A phenylalanine on a helix near the C-terminus of the target is the landmark of this binding site, where it forms a hydrophobic surface together with nearby methionine and alanine side chains. The target is a LysR substrate-binding domain-containing protein from Alphaproteobacteria, possibly represented here by a single domain, and the binder is a 63-residue miniprotein. All structures and binding outcomes below come from computation, not from experiment.

Target sequence: MFAPLVLPFLQRFPAVAIDLVTEGRLVDIVGDGFDFGIRSRDLVPSDMIAVPLGPPRRHVVVAAPAYVAAHGRPLVPPDLHAHECIRIRLPNGALLHWRFEKDGRPLQIDVPGRLTLDEASLSRIAVLDAAGIGFFMESDVRDDLAAGRLEPVLADWLPRQSPLCLYYPGRRHPSAAFTAFVDMARAAAKAAA

Starting binder sequence: MSENIELKAKRLELLLEVLQEIVDVFGKYDEDEEFKVRIEEEKDEDDGEPIFVLRIKISNINN

Backbone model:
Amino acid sequence: MFAPLVLPFLQRFPAVAIDLVTEGRLVDIVGDGFDFGIRSRDLVPSDMIAVPLGPPRRHVVVAAPAYVAAHGRPLVPPDLHAHECIRIRLPNGALLHWRFEKDGRPLQIDVPGRLTLDEASLSRIAVLDAAGIGFFMESDVRDDLAAGRLEPVLADWLPRQSPLCLYYPGRRHPSAAFTAFVDMARAAAKAAA
Amino acid sequence: MSENIELKAKRLELLLEVLQEIVDVFGKYDEDEEFKVRIEEEKDEDDGEPIFVLRIKISNINN
């Protein structure tokens, strides 16, 4: 739901325009002329300058204690195929793939479930009501975990977390606007550290 | 710094805030999301003031 988050901001600052193109549109097949990319730090090429754009993203898999009592606890990610999982539809329309990693080996589960939701707050309500197992940003369920309303499952299987980083080549001479923008991003990242 | 420099700096700070919000929405769950971004400076047709255009392409690295 990016429009409700962005529109009030744009209305306050008419000197900013946004042209957003999402995957699944083939209009920008030959996409040259970009100033920088944003990826997880682990995926940034080593010859690029990288600037963090926030804290590491932490994901958790959780269930209500009542769900676990009634249905058992998954012990490994493939066990999720025998559980009710709350599936997440991403803003681009695709279903979220639940990604796991143990001992450096990645594993992806396309979880089963009768409920698919596109908003974390709705998914949280469903999981709190013991409708199934959910996948969240840790920050979305931090208070529920602390209060014992939700409990983690598969915690040993969650991947290492990396921040998203802005990245660009160091030897290109970008526009003045880009240079000023990157200087601000560096200052914001240092202030957050 | 001159007033134009301060105004331009404020506009660029706002671009960073907008970019971070878009990245938070689209990159919340998917670690293989890639964002390619271009910042352009244009002039408003009505008053000639500079406008910053934030062009964003969102794609999955594995697709």
């Amino acid at each position: 739901m990016f429009a409700p988050l962005v529109l009030p901001f744009l209305q306050r600052f008419p000197a900013v325009a946004i042209d957003l193109v999402t995957e699944g549109r083939l209009v920008d097949i030959v996409g040259d002329g970009f100033d920088f990319g944003i990826r997880s730090r682990d995926l940034v090429p080593s010859d690029m300058i990288a600037v963090p754009l926030g804290p590491p993203r932490r994901h958790v898999v959780v269930a209500a204690p009542a769900y676990v009592a009634a249905h058992g606890r998954p012990l490994v990610p493939p066990d999720l195929h025998a559980h009710e999982c709350i599936r997440i539809r991403l803003p681009n329309g695709a279903l979220l793939h639940w990604r796991f990693e143990k001992d450096g080996r990645p594993l992806q589960i396309d979880v089963p479930g009768r409920l698919t939701l596109d908003e974390a707050s709705l998914s949280r309500i469903a999981v709190l009501d013991a409708a199934g197992i959910g996948f969240f940003m840790e920050s979305d369920v931090r208070d529920d975990l602390a209060a014992g309303r939700l409990e983690p499952v598969l915690a040993d299987w969650l991947p290492r977390q990396s921040p998203l980083c802005l990245y660009y080549p160091g030897r290109r001479h970008p526009s003045a606007a880009f240079t000023a923008f990157v200087d601000m991003a560096r200052a914001a990242a240092k202030a957050a550290a | 710094m001159s007033e134009n420099i301060e105004l331009k700096a404020k506009r660029l700070e706002l671009l960073l805030e907008v970019l971070q919000e878009i990245v938070d929405v689209f990159g919340k769950y998917d670690e293989d999301e890639e964002f390619k971004v271009r910042i352009e400076e244009e002039k408003d047709e009505d008053d000639g003031e500079p406008i910053f255009v934030l062009r964003i392409k969102i794609s999955n690295i594995n697709n």

In the starting model, that phenylalanine, target Phe181, meets binder Leu15, Leu16, Leu19 and Ile39. The binder's second strand pairs with target residues 35 to 38, and its third strand with residues 15 to 23. A binder loop carrying Lys28, Tyr29 and Asp32 adds charged and aromatic contacts. Each design is compared with the parent, meaning the best design up to that point.

If the binder undergoes K36F, its complex with the target is predicted to form about as readily. Lys36, on the second strand, lies against target Phe34, and the phenylalanine keeps that contact while reaching Val27, Ile29 and Gly37. An aromatic ring suits these mostly nonpolar neighbours, but binder Tyr29 loses target Phe135 and binder Arg38 stops packing on Gly33, which may offset the gain. The starting design remains the parent.

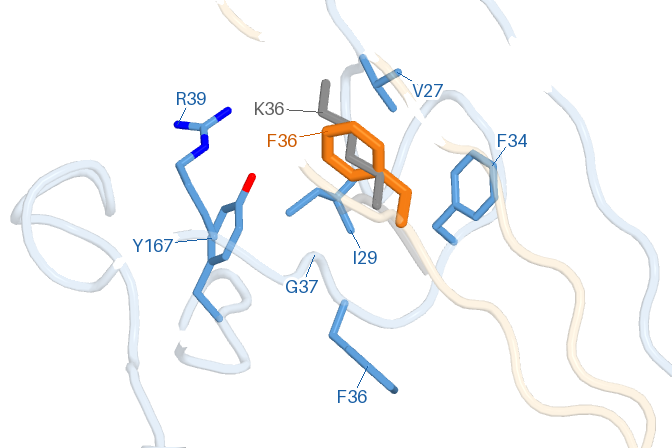
K36F, with the old side chain in gray, the new one in orange and target residues, including Val27, Ile29, Phe34 and Gly37, in blue. These views use one predicted model apiece and draw its polar contacts as dashes; the description keeps to bonds found in a majority of the models.

Swapped into the parent, L12R impairs predicted binding. Leu12 sits on the binder helix and rests on target Met184, whereas the arginine design cannot be placed on the target with confidence. A plausible reason is that this nonpolar surface accommodates a charged side chain poorly. The mutation is dropped.

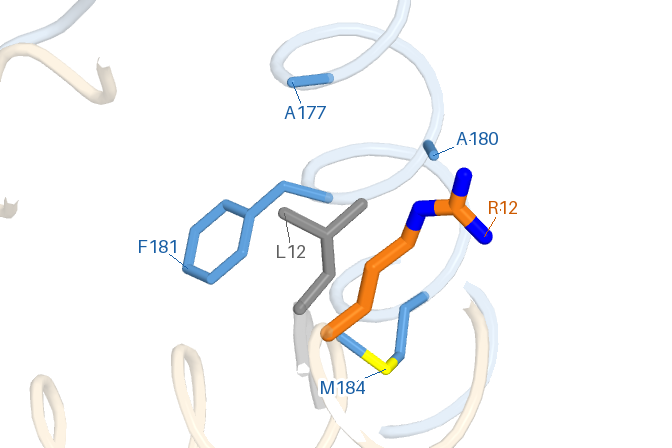
L12R with target Ala177, Ala180, Phe181 and Met184.

The main point about V53L is that it weakens the modelled interaction. Val53, on the third strand, contacts target Ala17 in the parent, and the leucine design yields no reliable pose. Valine's branched side chain favors strand geometry, so leucine may fit this paired strand less well, although no dependable structure confirms it. Val53 stays.

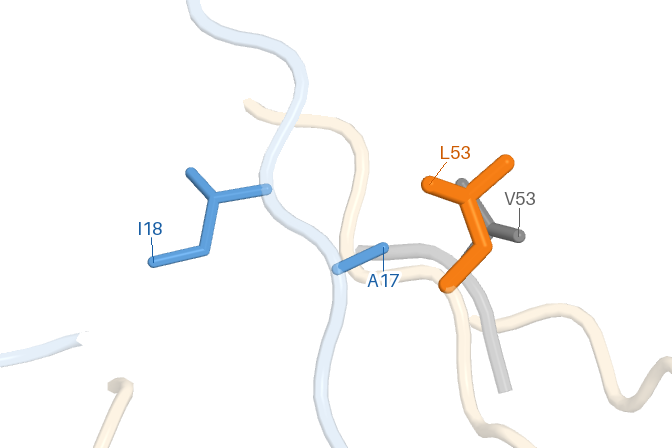
V53L with target Ala17 and Ile18.

If the binder takes on K57V, its engagement with the target is expected to be enhanced. Lys57, on the third strand, lies against target Phe34, while the valine contacts Val30 instead. Binder Arg38 also gives up Phe34 and gains a hydrogen bond to the Val30 backbone. Replacing a long, charged side chain with a compact, strand-favoring one probably suits this nonpolar patch. This design becomes the parent.

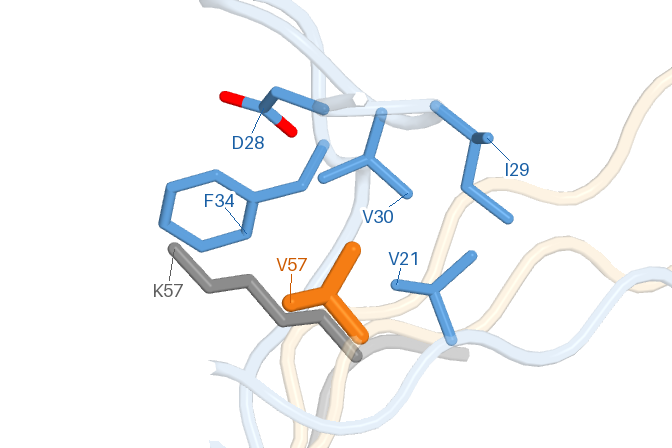
K57V with target Val21, Ile29, Val30 and Phe34.

With N4Y, the complex is predicted to form more readily. Asn4, on the first strand, has no consistent contact with the target. Tyr4 pairs its backbone with target Val21 and packs against Val21, Gly24 and Ile29. The pose shifts as well: binder Ser2 forms a backbone hydrogen bond with Gly24, and Met1 reaches Glu23 and Arg25, while helix contacts from Leu14 to Phe13 and from Leu15 to Phe181 disappear. The ring may anchor the first strand along the target's strand edge, though the benefit could belong to the whole rearrangement. N4Y joins K57V in the parent.

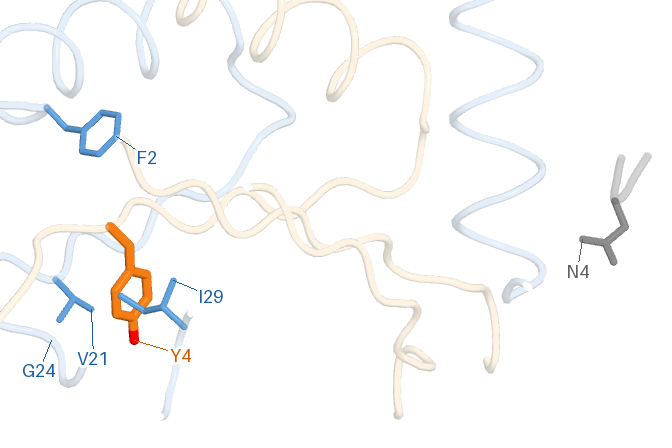
N4Y with target Phe2, Val21, Gly24 and Ile29, the old binder laid onto the new pose.

Introduced together, L19A/E40Y/L54F greatly impair predicted binding. In the parent, Leu19 on the helix contacts target Phe36, Ile38 and Phe181, Leu54 on the third strand also meets Phe181, and Glu40 only grazes Ala177. The mutant has no trustworthy pose. Alanine could leave a cavity at position 19, and the new rings could crowd their neighbours, but the loss cannot be assigned to any one mutation. All three are discarded.

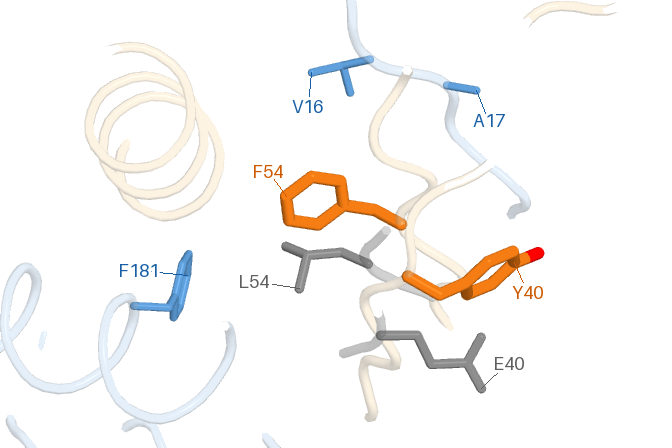
L54F and E40Y with target Val16, Ala17 and Phe181.

K28R leaves the modelled interaction essentially alone. Lys28, in the loop after the helix, forms a salt bridge with target Asp140, packs on Met137 and hydrogen-bonds through its backbone to His59. Arginine reproduces each of these, as might be expected of another long, positive side chain, while binder Glu13 loses contact with Met184. The parent keeps lysine.

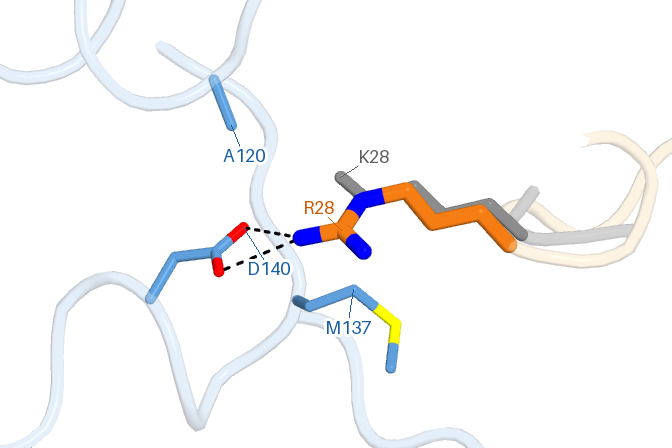
K28R with target Ala120, Met137 and Asp140.

If the binder takes on E3T, its predicted engagement is preserved. Glu3, on the first strand, hydrogen-bonds to the backbone of target Met1 and Phe2 and packs on both, as well as on Leu20 and Thr22. The shorter threonine retains only the packing on Phe2. Binder Ser2 changes its backbone partner from Gly24 to Glu23, and binder Leu12 gains Ala177, so adjustments elsewhere may compensate. The parent is unchanged.

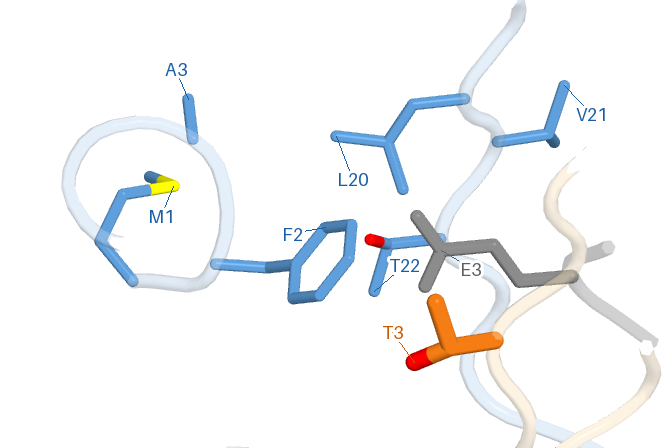
E3T with target Met1, Phe2, Leu20 and Thr22.

If the binder undergoes I5V/K8F/Q20V, the complex is expected to form far less readily. On the first strand of the parent, Ile5 packs against target Phe2 and Ile18, and Lys8 pairs its backbone with Ala17. Gln20, on the helix, only brushes Leu53. None of the replacements holds a steady target contact, the pose shifts, and binder Met1 and Ser2 lose their contacts with target residues 23 to 25. Several helix contacts of the earlier pose return. Disengagement of the first strand is a likely cause of the drop, although no single mutation can be blamed. The set is rejected.

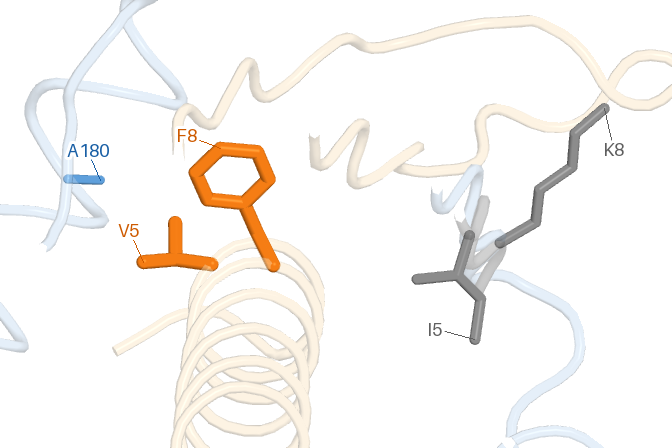
K8F and I5V with target Ala180, the old binder laid onto the new pose.

Placed in the parent, E31N does not appreciably alter predicted binding. Loop residue Glu31 is at the fringe of target Arg99, and asparagine is similarly peripheral to Arg99 and Leu90. Removing the negative charge probably costs little because it forms no steady salt bridge. The mutation is not retained.

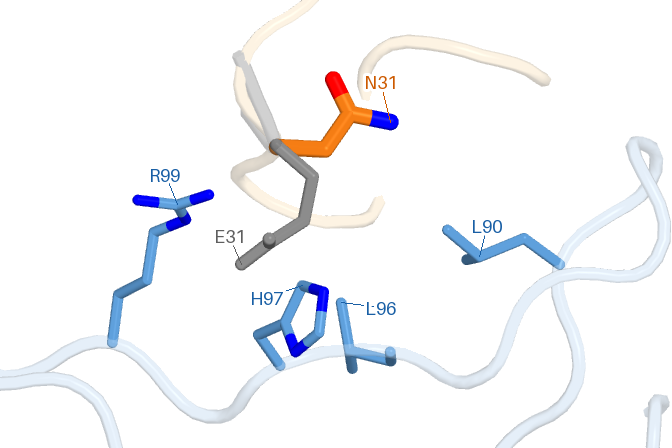
E31N with target Leu90, Leu96, His97 and Arg99.

E33L leaves the computed interaction about where it is. Glu33, at the start of the second strand, hydrogen-bonds to target Asn92. Leucine cannot make that bond and only skims Ile38. Binder Ile5, Val18 and Val25 gain nonpolar contacts while Met1 and Ser2 lose contacts, so the Asn92 bond appears dispensable or compensated. The parent keeps Glu33.

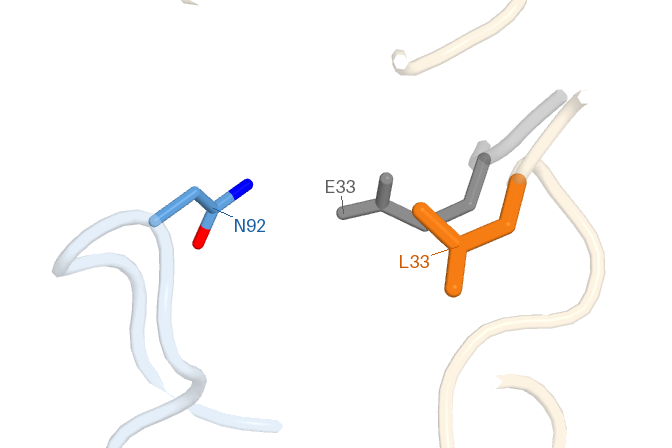
E33L with target Asn92.

With E41T, engagement with the target is likely to be preserved, according to the prediction. Both glutamate and threonine at this second-strand position make only glancing contact with target Ala177, which suggests that the side chain contributes little. The parent again stands.

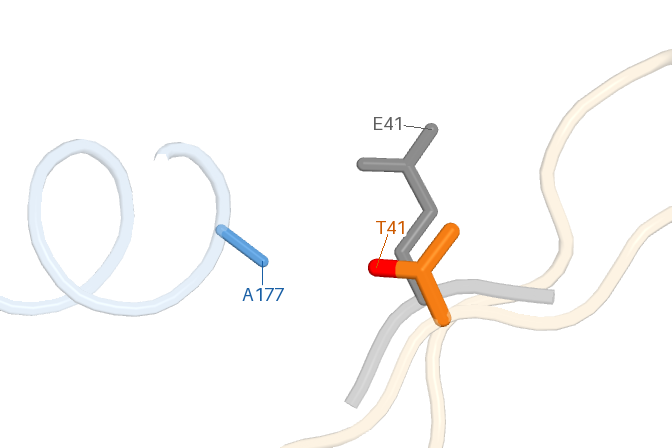
E41T with target Ala177.

If the binder undergoes L16F/V25R/E34D, the complex is predicted to form more readily. On the helix, Leu16 contacts target Phe181, Met184 and Ala185, and the larger phenylalanine keeps these and extends to Ala188. Arg25 packs on target Leu5 as valine does, presumably through the nonpolar part of its side chain. On the second strand, Asp34 preserves the glutamate's salt bridge with Arg39 and hydrogen bond with Tyr167, but not its packing on Arg39. Elsewhere, binder Tyr4 gains Leu26, and the Asp30 backbone bonds to Arg57. Fuller coverage of the target helix is a plausible explanation, but no design isolates L16F. All three mutations enter the parent.

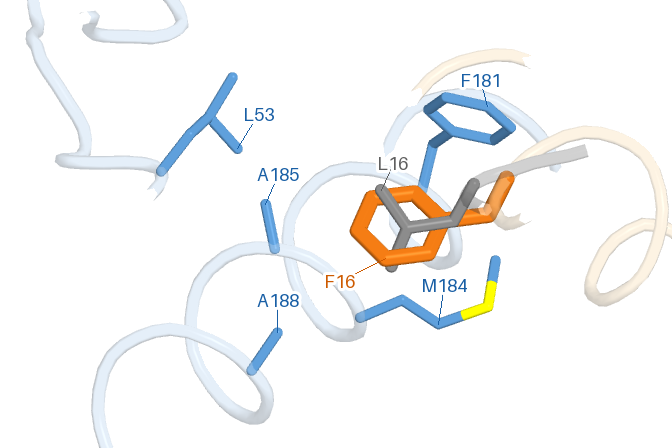
L16F with target Leu53, Phe181, Met184, Ala185 and Ala188.

Swapped into this new parent, K28R makes no clear difference to predicted binding. Arginine again keeps the contacts with target His59, Met137 and Asp140, and binder Leu15 regains Phe181 without evident benefit. The two positive residues thus appear interchangeable in both backgrounds, and lysine stays.

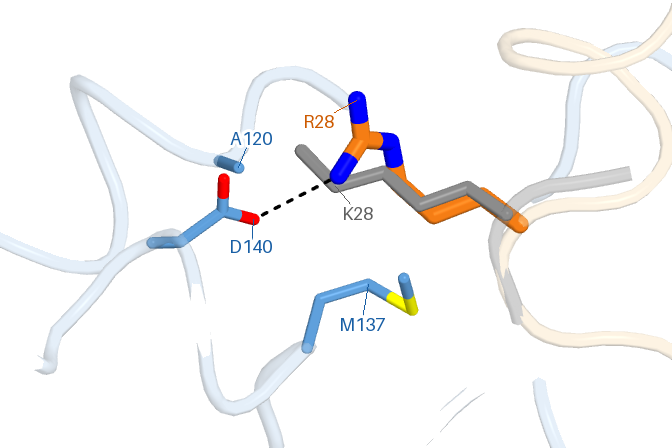
K28R with target Ala120, Met137 and Asp140.

R55Y leaves the modelled interaction much the same. Arg55, on the third strand, lies against target Ile29, and tyrosine does likewise. Binder Val57 loses Ile29 while Val23 gains Leu164. The position seems to need no positive charge in this pose, and the mutation is not adopted.

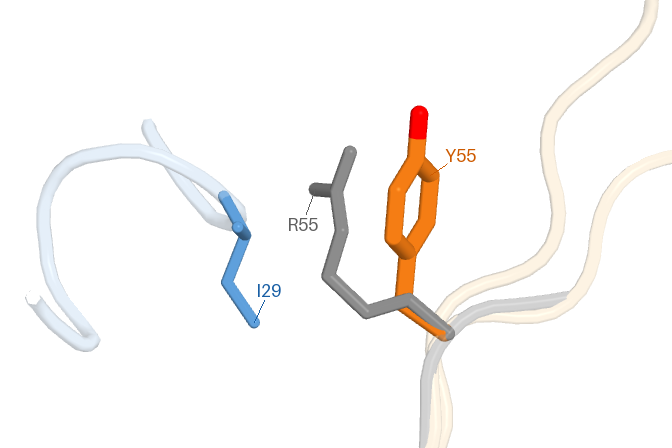
R55Y with target Ile29.

The best design overall carries N4Y/L16F/V25R/E34D/K57V. It is predicted to bind far better than the starting design, and its interface is modelled with confidence.

Final binder sequence: MSEYIELKAKRLELLFEVLQEIVDRFGKYDEDEDFKVRIEEEKDEDDGEPIFVLRIVISNINN

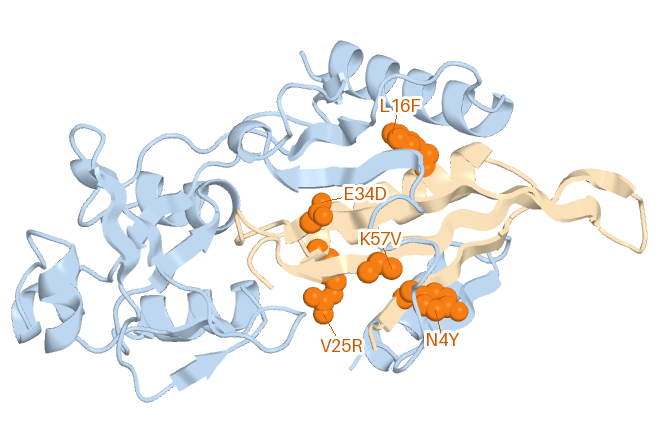
The final complex, with the target in pale blue, the binder in pale orange and the side chains that differ from the start as orange spheres.

The predictions favor a binder that combines strand pairing with broad hydrophobic coverage. Its first strand should run along target Ala17 to Val21, with tyrosine at position 4, while positions 35 and 37 pair with target Asp35 to Ile38. Valine is preferred to lysine at position 57, near target Leu26 and Ile29. Around target Phe181 and Met184, the best model uses nonpolar side chains at binder positions 12, 16, 19, 39 and 54, with Phe16 reaching Ala188.

At the polar part of the site, the models support lysine or arginine at position 28 opposite target Asp140, and an acidic residue at position 34 opposite Arg39 and Tyr167. Binder Asp32 pairs with Arg99 and Tyr29 packs among Ile88, Leu90, Leu96, Phe135 and Phe136, although neither is tested by mutation. Positions 3, 31, 33, 36, 41 and 55 tolerate the substitutions tried without predicted gain. The predictions argue against arginine at position 12 and leucine at position 53, both tested in the original pose, and against combined changes that disturb the packing around Phe181 or detach the first strand.